The target is a YbjN domain-containing protein from Aliiroseovarius.

Target sequence: MKSFLFSGALALSMMGGHAATAQQVKASEPASVLAYFEDLGAPAKLVEDSVGDPSVEVQYYGTSMVVFFYGCRNNTNCNSLQFFAAYTAESEITLEGLNDWNAAQRYGRAYRAEDGRKMLEYDIYTGQDGVSMADFDEVFDIWTEVVESFEDALS

Starting nanobody, numbered sequentially along the chain: QLQLVESGGGLVQAGGSLRLSCTASGYTGGMGWFRQGPGKEREFVASILWRDGSTYYADSVKGRFTISRDNAKNTLYLQMNSLKSEDTAVYYCAARRGVSAWYIRDVTSYRYWGKGTRVTVSS

Modelled complex:
């Protein structure tokens, strides 16, 4: 599992990274993932994670989230994405409560980190062909439902 | 923080028209109109898909109501024509985080709600 801490020298627009047409959302094309969220009007930026892989930071309806890239070769040509959100250690949910939530969910997974924060993750394989914008809308809808369900469980 | 503010409700005679507006602050995903009549559960009225502007209507309002959205102003509209007494309800503007059509009619997928605006249709 990748480090959850960004040391954040942001290299926005090191390149004209938006030149490619993003008809498909692909982990192998980080600009396509950034473009998806920019098209929604969500503040988003392409950055590097702690091991040099691409990631996309997004703000959406008060949720700070990160899209991590996995299955990368030399920090490029990745094949999968992970939606990620972290919640403070202050939540009263127990390990049993997390287990119950996980057992009731079809998508997403939640766990408690060593520092007491609660992590929420949802992995998507995009492969070689990617995911159409319309199908990625449904992927993203699933993530928003997972977030809402988990936030309800934490309250 | 997303806030939804409805306006345009009032008293109108059957056969008349009203135009409801809803202003949203912040980002917008899926948006729609719901209503709750006296003694009834909140029900779907209309929604509009953000990506391509496709519209969805409850059967009871098709052909009489028109939903539209001005993304530059973050404003949702409901034009209500040929009003009937059974249209009497509190009308709610609602927003959801999701953007696809799959859940756009589902009241439980909408997490953000306005306070509502009352529409009374007299016969």
């Amino acid at each position: 599992m990748k480090s959850f801490l960004f040391s954040g020298a942001l290299a926005l627009s090191m390149m004209g990274g938006h030149a490619a047409t993003a008809q498909q959302v692909k982990a192998s094309e980080p600009a396509s993932v950034l473009a998806y969220f920019e098209d929604l009007g969500a503040p988003a930026k392409l950055v590097e994670d702690s091991v040099g892989d691409p990631s996309v930071e997004v703000q959406y309806y008060g949720t700070s989230m990160v899209v991590f890239f996995y299955g990368c070769r030399n920090n490029t040509n990745c094949n999968s994405l992970q939606f990620f959100a972290a919640y403070t250690a202050e939540s009263e949910i127990t390990l049993e409560g997390l287990n119950d939530w996980n057992a009731a969910q079809r998508y997403g997974r939640a766990y408690r980190a060593e520092d007491g924060r609660k992590m929420l993750e949802y992995d998507i394989y995009t492969g070689q062909d990617g995911v159409s914008m319309a199908d990625f809308d449904e992927v993203f809808d699933i993530w928003t439902e997972v977030v809402e369900s988990f936030e309800d469980a934490l309250s | 923080q997303l806030q939804l503010v409805e306006s345009g409700g009032g008293l109108v005679q059957a056969g008349g028209s009203l135009r409801l507006s809803c202003t949203a602050s912040g980002y917008t995903g899926g948006m729609g109109w719901f209503r709750q009549g006296p003694g009834k559960e909140r029900e779907f009225v209309a929604s509009i898909l953000w990506r391509d502007g496709s519209t969805y209507y409850a059967d009871s309002v098709k052909g009489r109501f028109t939903i539209s959205r001005d993304n530059a102003k973050n404003t949702l509209y409901l034009q209500m024509n040929s009003l009937k007494s059974e249209d009497t309800a509190v009308y709610y503007c609602a927003a959801r985080r999701g953007v696809s059509a799959w859940y756009i009619r589902d009241v439980t997928s909408y997490r953000y709600w306005g306070k509502g605006t009352r529409v009374t249709v007299s016969s």

Every structure and every effect on binding described here comes from computational prediction, not measurement.

The binder's Trp102 only grazes the target's Glu138. If we make Trp102Ser, do we lose affinity? No, we are predicted to gain it. Ser102 hydrogen bonds to Glu138 and the binder's Val99 now reaches the target's Phe140, although hydrogen bonds to the target's Tyr61 and a salt bridge to its Asp141 are lost. A small hydroxyl probably suits this acidic spot better than a bulky ring. This mutant becomes the working design.

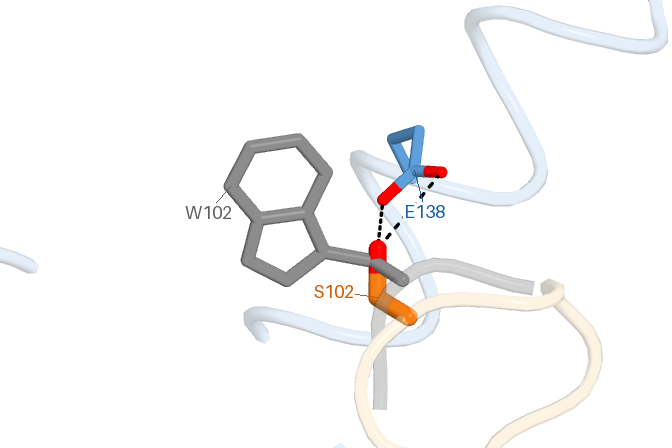
Trp102Ser beside Glu138, with the old side chain gray, the new one orange and the target in blue. The close-ups each come from a single predicted structure, whose polar contacts are dashed; some don't hold up in repeat predictions, and the text doesn't count them.

The binder's Tyr27 rests against the target's Tyr61, while its Arg111 forms salt bridges with the target's Glu148 and Asp152. How would you rate Tyr27Phe with Arg111Ser: helpful, harmful or neutral? Very harmful, by prediction. Phe27 makes only light contact, Ser111 offers just a hydrogen bond to Glu148, and the binder's Arg97 loses its own salt bridge to that glutamate. Lost charge pairing is a plausible cause, but this mutant cannot separate the substitutions. Neither is kept.

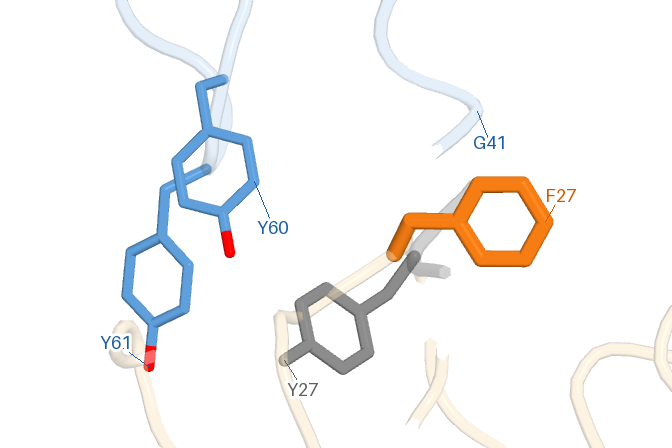
Tyr27Phe with the target's Gly41, Tyr60 and Tyr61.

The binder's Trp50 hydrogen bonds to the backbone of the target's Asp39. Does binding get worse or better with Trp50Ser? Much worse, the prediction says, and the nanobody can no longer be placed reliably on the target. Serine is probably too short to reach that backbone or fill the space the ring leaves. Trp50 stays.

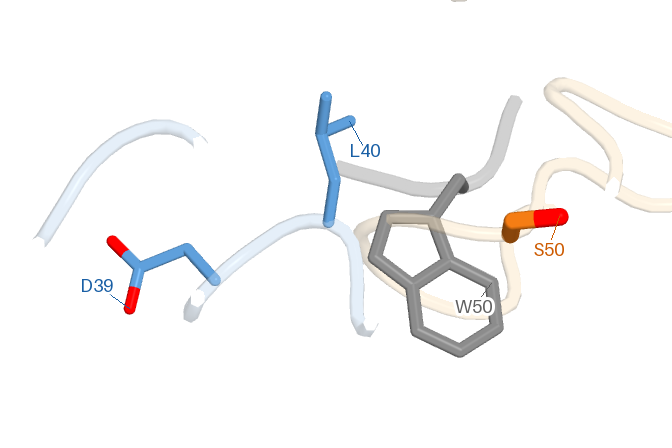
Trp50Ser with the target's Asp39 and Leu40.

The binder's Arg97 lies against the target's Tyr60, Tyr61 and Thr144 and pairs with its Glu148 and Glu151. Is the Arg97Ser mutant predicted to be the better binder? No, it is predicted worse. Ser97 retains a backbone hydrogen bond to Tyr60 and adds hydrogen bonds to Thr144 and Glu148, but the salt bridges and the packing against Tyr60 go. A short, neutral side chain seems a poor replacement for a long, positive one among these acids, so we keep Arg97.

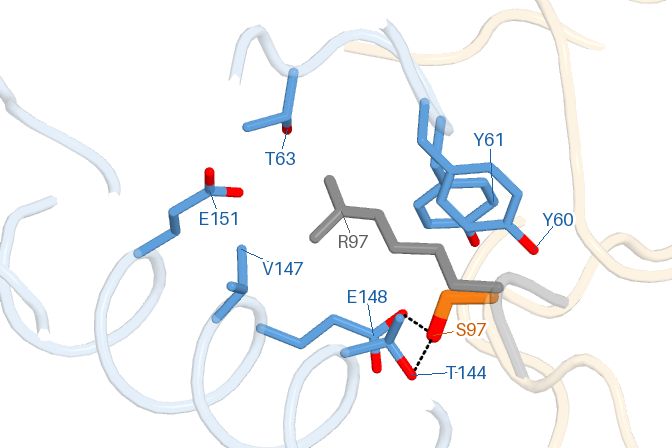
Arg97Ser with the target's Tyr60, Tyr61, Thr144, Glu148 and Glu151.

The binder's Tyr103 just brushes the target's Glu145. Will Tyr103Trp let the binder engage the target more strongly? No, about as strongly, by prediction. Trp103 meets Glu145 just as lightly, which suggests that a larger ring has little to grip here. The working design is unchanged.

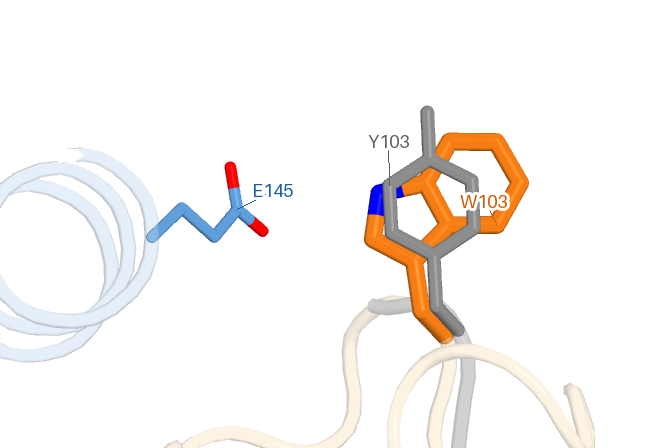
Tyr103Trp beside the target's Glu145.

The binder's Val99 nestles against the target's Leu40, Asp137 and Phe140, and its backbone hydrogen bonds to Asp141. The binder's Tyr27 still rests on the target's Tyr61. If we make Tyr27Phe and Val99Pro, do we lose affinity? Yes, predicted affinity falls. Phe27 scarcely reaches Tyr61. Pro99 preserves the packing but loses the backbone bond, and the neighboring Ser100 loses its side-chain bond to Asp141. Proline has no backbone NH to donate, which may explain the decline, though both substitutions could contribute. We take neither forward.

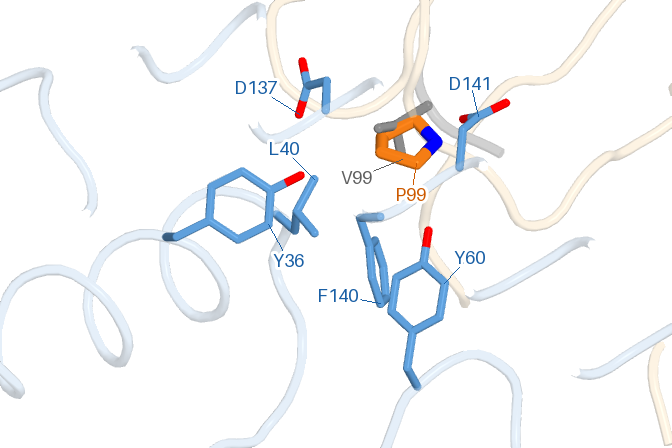
Val99Pro with the target's Leu40, Asp137, Phe140 and Asp141.

The binder's Arg51 leans on the target's Tyr36 and forms a salt bridge with its Asp137. Would you expect Arg51His to help, hurt or do neither? It is predicted to hurt badly, and no dependable bound arrangement emerges. Histidine is shorter and mostly uncharged at neutral pH, so it probably cannot replace the salt bridge. Arg51 remains.

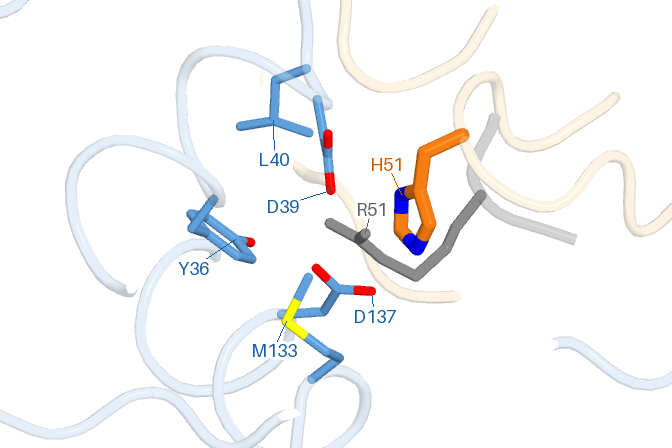
Arg51His, overlaid on the working design's pose, with the target's Tyr36, Asp39 and Asp137.

The binder's Arg111 pairs with the target's Glu148 and Asp152. Can you tell whether binding gets worse or better with Arg111Asp? Far worse, according to the prediction, with the binder's position left uncertain. The likely reason is repulsion, since aspartate brings a negative charge to an already negative patch. We set this mutant aside.

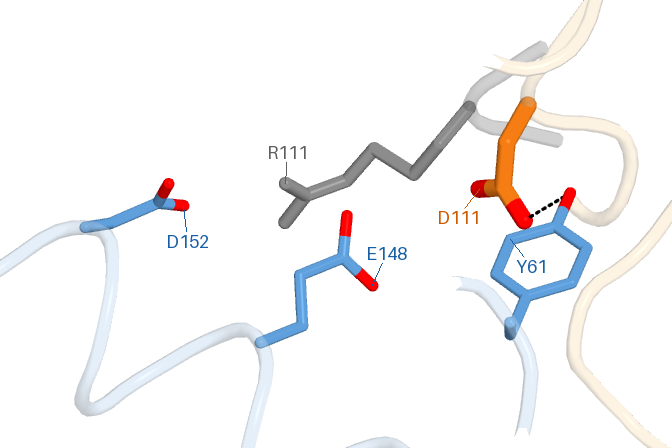
Arg111Asp with the target's Tyr61, Glu148 and Asp152.

The binder's Ser100 sits against the target's Asp137 and hydrogen bonds to its Glu138 and Asp141. Is the Ser100His mutant predicted to be the better binder? No, it is predicted much worse, and there is no trustworthy complex to inspect. A ring may simply not fit where the small hydroxyl bonds so closely to the target's helix. Ser100 is retained.

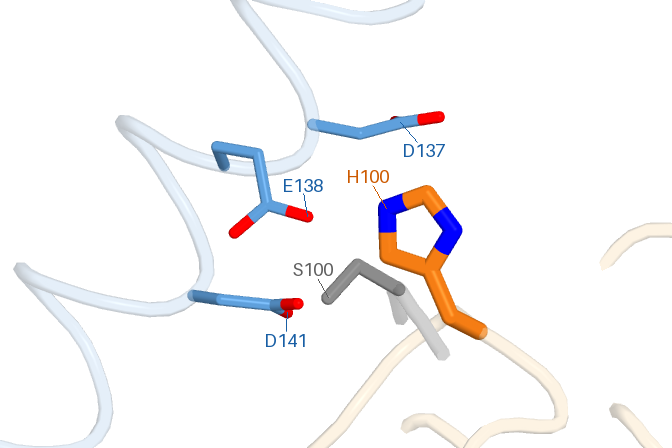
Ser100His with the target's Asp137, Glu138 and Asp141.

The binder's Gly29 has only a glancing contact with the target's Tyr60. Will Gly29Asn let the binder engage the target more strongly? Yes, it is predicted to. Asn29 packs against the target's Tyr61 and makes a backbone hydrogen bond to it. The binder's Trp50 and Arg51 also gain contact with the target's Gly41 and Leu40, respectively, while its Arg111 loses the salt bridge to Glu148. Adding a side chain probably supplies contact surface and may steady the loop. Asn29 joins Ser102 in the working design.

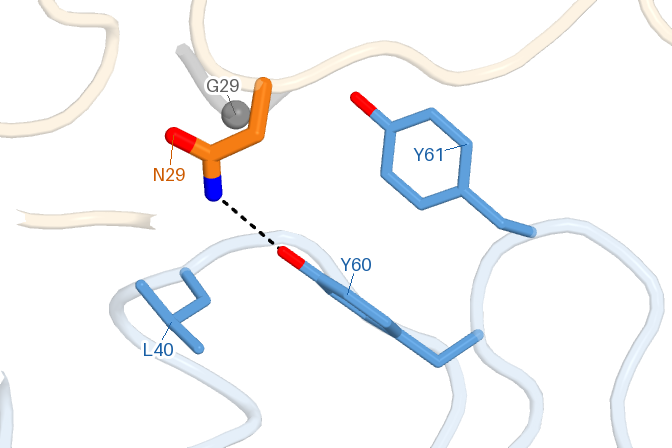
Gly29Asn with the target's Leu40, Tyr60 and Tyr61.

The binder's Arg51 now touches the target's Leu40 and forms salt bridges with its Asp39 and Asp137. If we make Arg51Ile, do we lose affinity? Yes, predicted affinity falls steeply, and the nanobody finds no convincing placement. Isoleucine might suit the leucine, but it offers the aspartates nothing. Together with the histidine result, this suggests that the position needs reach and positive charge, so arginine stays.

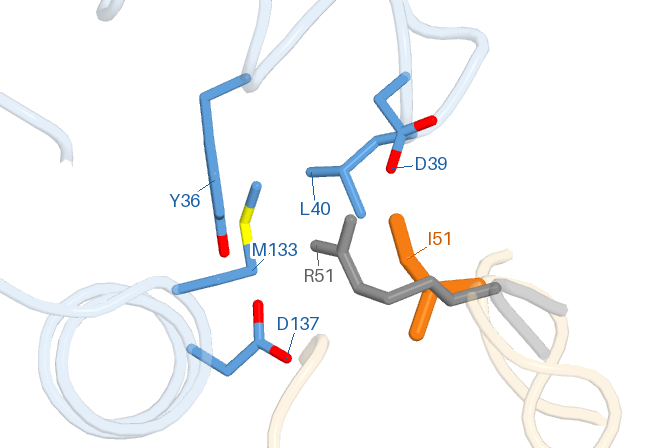
Arg51Ile, overlaid on the working design's pose, with the target's Asp39, Leu40 and Asp137.

The binder's Tyr27 now hydrogen bonds to the backbone of the target's Leu40 and lies against its Gly41, Tyr60 and Tyr61. How would you rate Tyr27Phe alone: helpful, harmful or neutral? About neutral, by prediction. The hydrogen bond goes, but the ring keeps its packing and also meets the target's Ala42. Elsewhere in the binder, Asn29 loses its packing and Arg111 regains its bridge to the target's Glu148.

The hydroxyl thus looks dispensable. That points toward Arg111Ser and Val99Pro as the costly halves of the earlier pairs, although those mutants lacked Asn29. The working design keeps Tyr27.

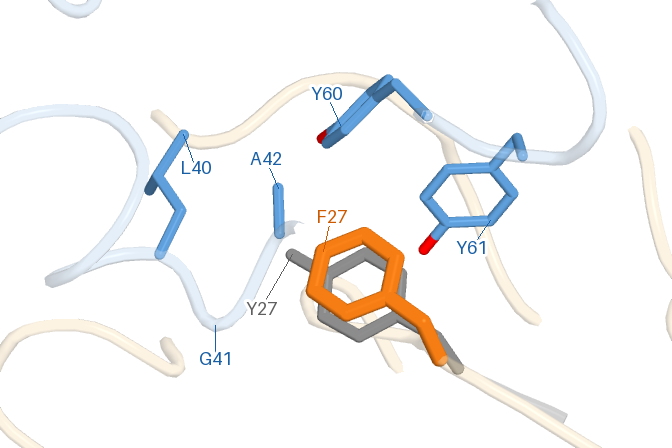
Tyr27Phe with the target's Leu40, Gly41, Ala42, Tyr60 and Tyr61.

In the working design, Arg111 lies along the target's Glu148 and forms a salt bridge with its Asp152. Does binding get worse or better with Arg111Tyr? Worse, the prediction says. Tyr111 still touches Glu148 and hydrogen bonds to Asp152, while the binder's Arg97 loses its packing against the target's Tyr60. A neutral hydrogen bond apparently cannot match charge pairing here, consistent with the serine and aspartate mutants. We keep Arg111.

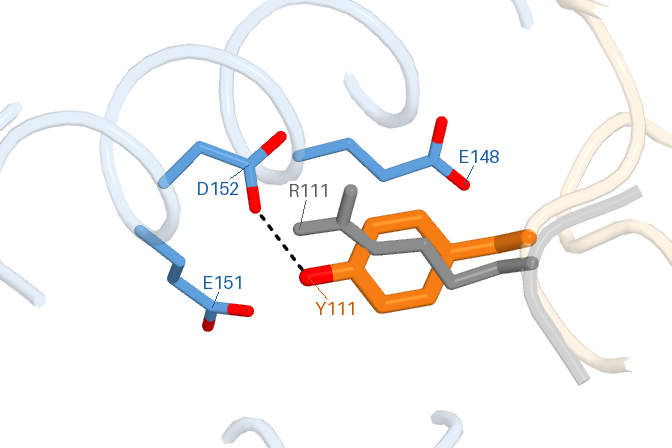
Arg111Tyr with the target's Glu148, Glu151 and Asp152.

The binder's Gly30 skims the target's Tyr61, and its Ser102 hydrogen bonds to the target's Glu138. Is a mutant with Gly30Thr and Ser102Thr predicted to be the better binder? Yes, it is predicted far better. Yet Thr30 still only skims Tyr61, and Thr102 keeps the same hydrogen bond. The binder's Arg111 regains its bridge to the target's Glu148, while its Tyr27 and Arg51 stop packing against the target's Leu40. These contacts do not explain so large a gain. Branched threonines may stiffen the loops, but neither substitution can be credited alone. Both enter the working design.

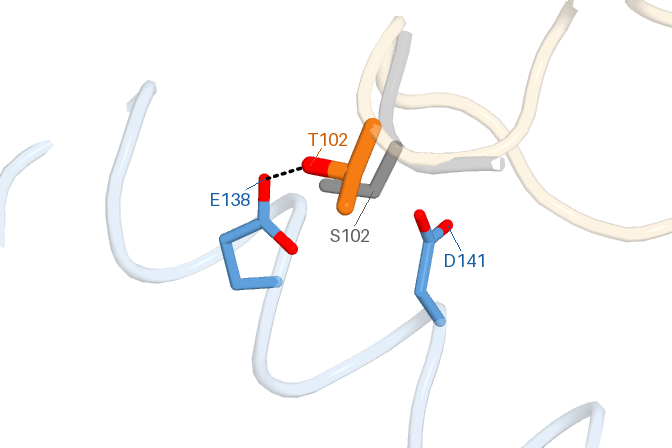
Ser102Thr with the target's Glu138 and Asp141.

The binder's Tyr27 and Asn29 both press against the target's Tyr61, and Tyr27 also reaches the target's Leu40 backbone, Gly41 and Tyr60. Will Tyr27Asn with Asn29Tyr let the binder engage more strongly? No, less strongly, by prediction. Tyr29 keeps the backbone hydrogen bond and packs against Leu40, Tyr60 and Tyr61, but Asn27 makes only faint contacts. A ring at 29 seemingly does not make up for losing the one at 27, though the substitutions are not tested separately. Neither is kept.

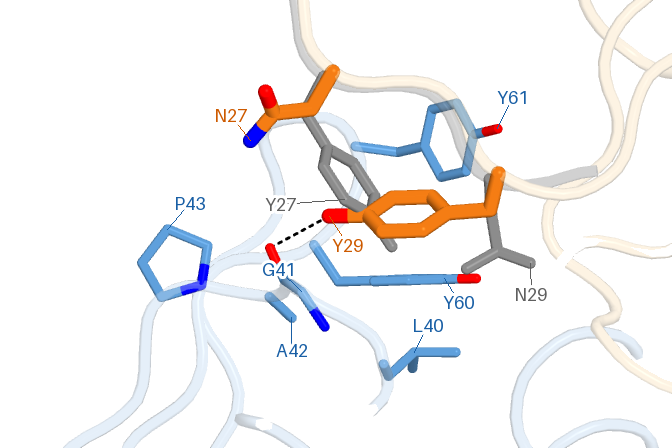
Tyr27Asn and Asn29Tyr with the target's Leu40, Gly41, Pro43, Tyr60 and Tyr61.

The best design overall carries Gly29Asn, Gly30Thr and Trp102Thr, and it is predicted to bind far better than the starting nanobody, with a confidently modelled interface.

Final sequence: QLQLVESGGGLVQAGGSLRLSCTASGYTNTMGWFRQGPGKEREFVASILWRDGSTYYADSVKGRFTISRDNAKNTLYLQMNSLKSEDTAVYYCAARRGVSATYIRDVTSYRYWGKGTRVTVSS

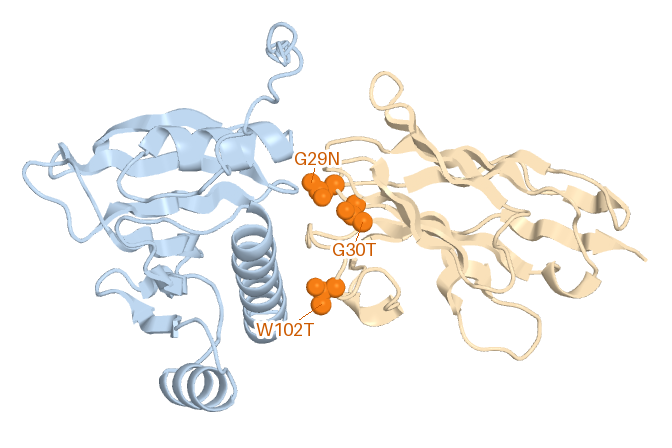
The final complex, with the target pale blue, the binder pale orange and the side chains that differ from the start as orange spheres.

Against this target, the predictions favor long, positive side chains facing the acidic helices. The binder's Arg51 pairs with the target's Asp39 and Asp137, Arg97 with Glu148 and Glu151, and Arg111 with Glu148 and Asp152. Close to the target's Glu138 and Asp141, they favor small hydroxyl side chains, serine at binder position 100 and threonine or serine at 102. Next to these, Val99 provides both nonpolar packing and a backbone hydrogen bond.

Around the target's Leu40, Gly41, Tyr60 and Tyr61, the predictions favor tryptophan at binder position 50, tyrosine or phenylalanine at 27, and asparagine at 29. Threonine at 30 is supported only alongside Thr102, and enlarging the ring at 103 makes little difference. They argue against neutral or acidic replacements for the three arginines, bulky rings at 100 or 102, and shrinking Trp50. With less certainty, because the evidence comes from paired substitutions, they also disfavor proline at 99 and moving the aromatic ring from 27 to 29.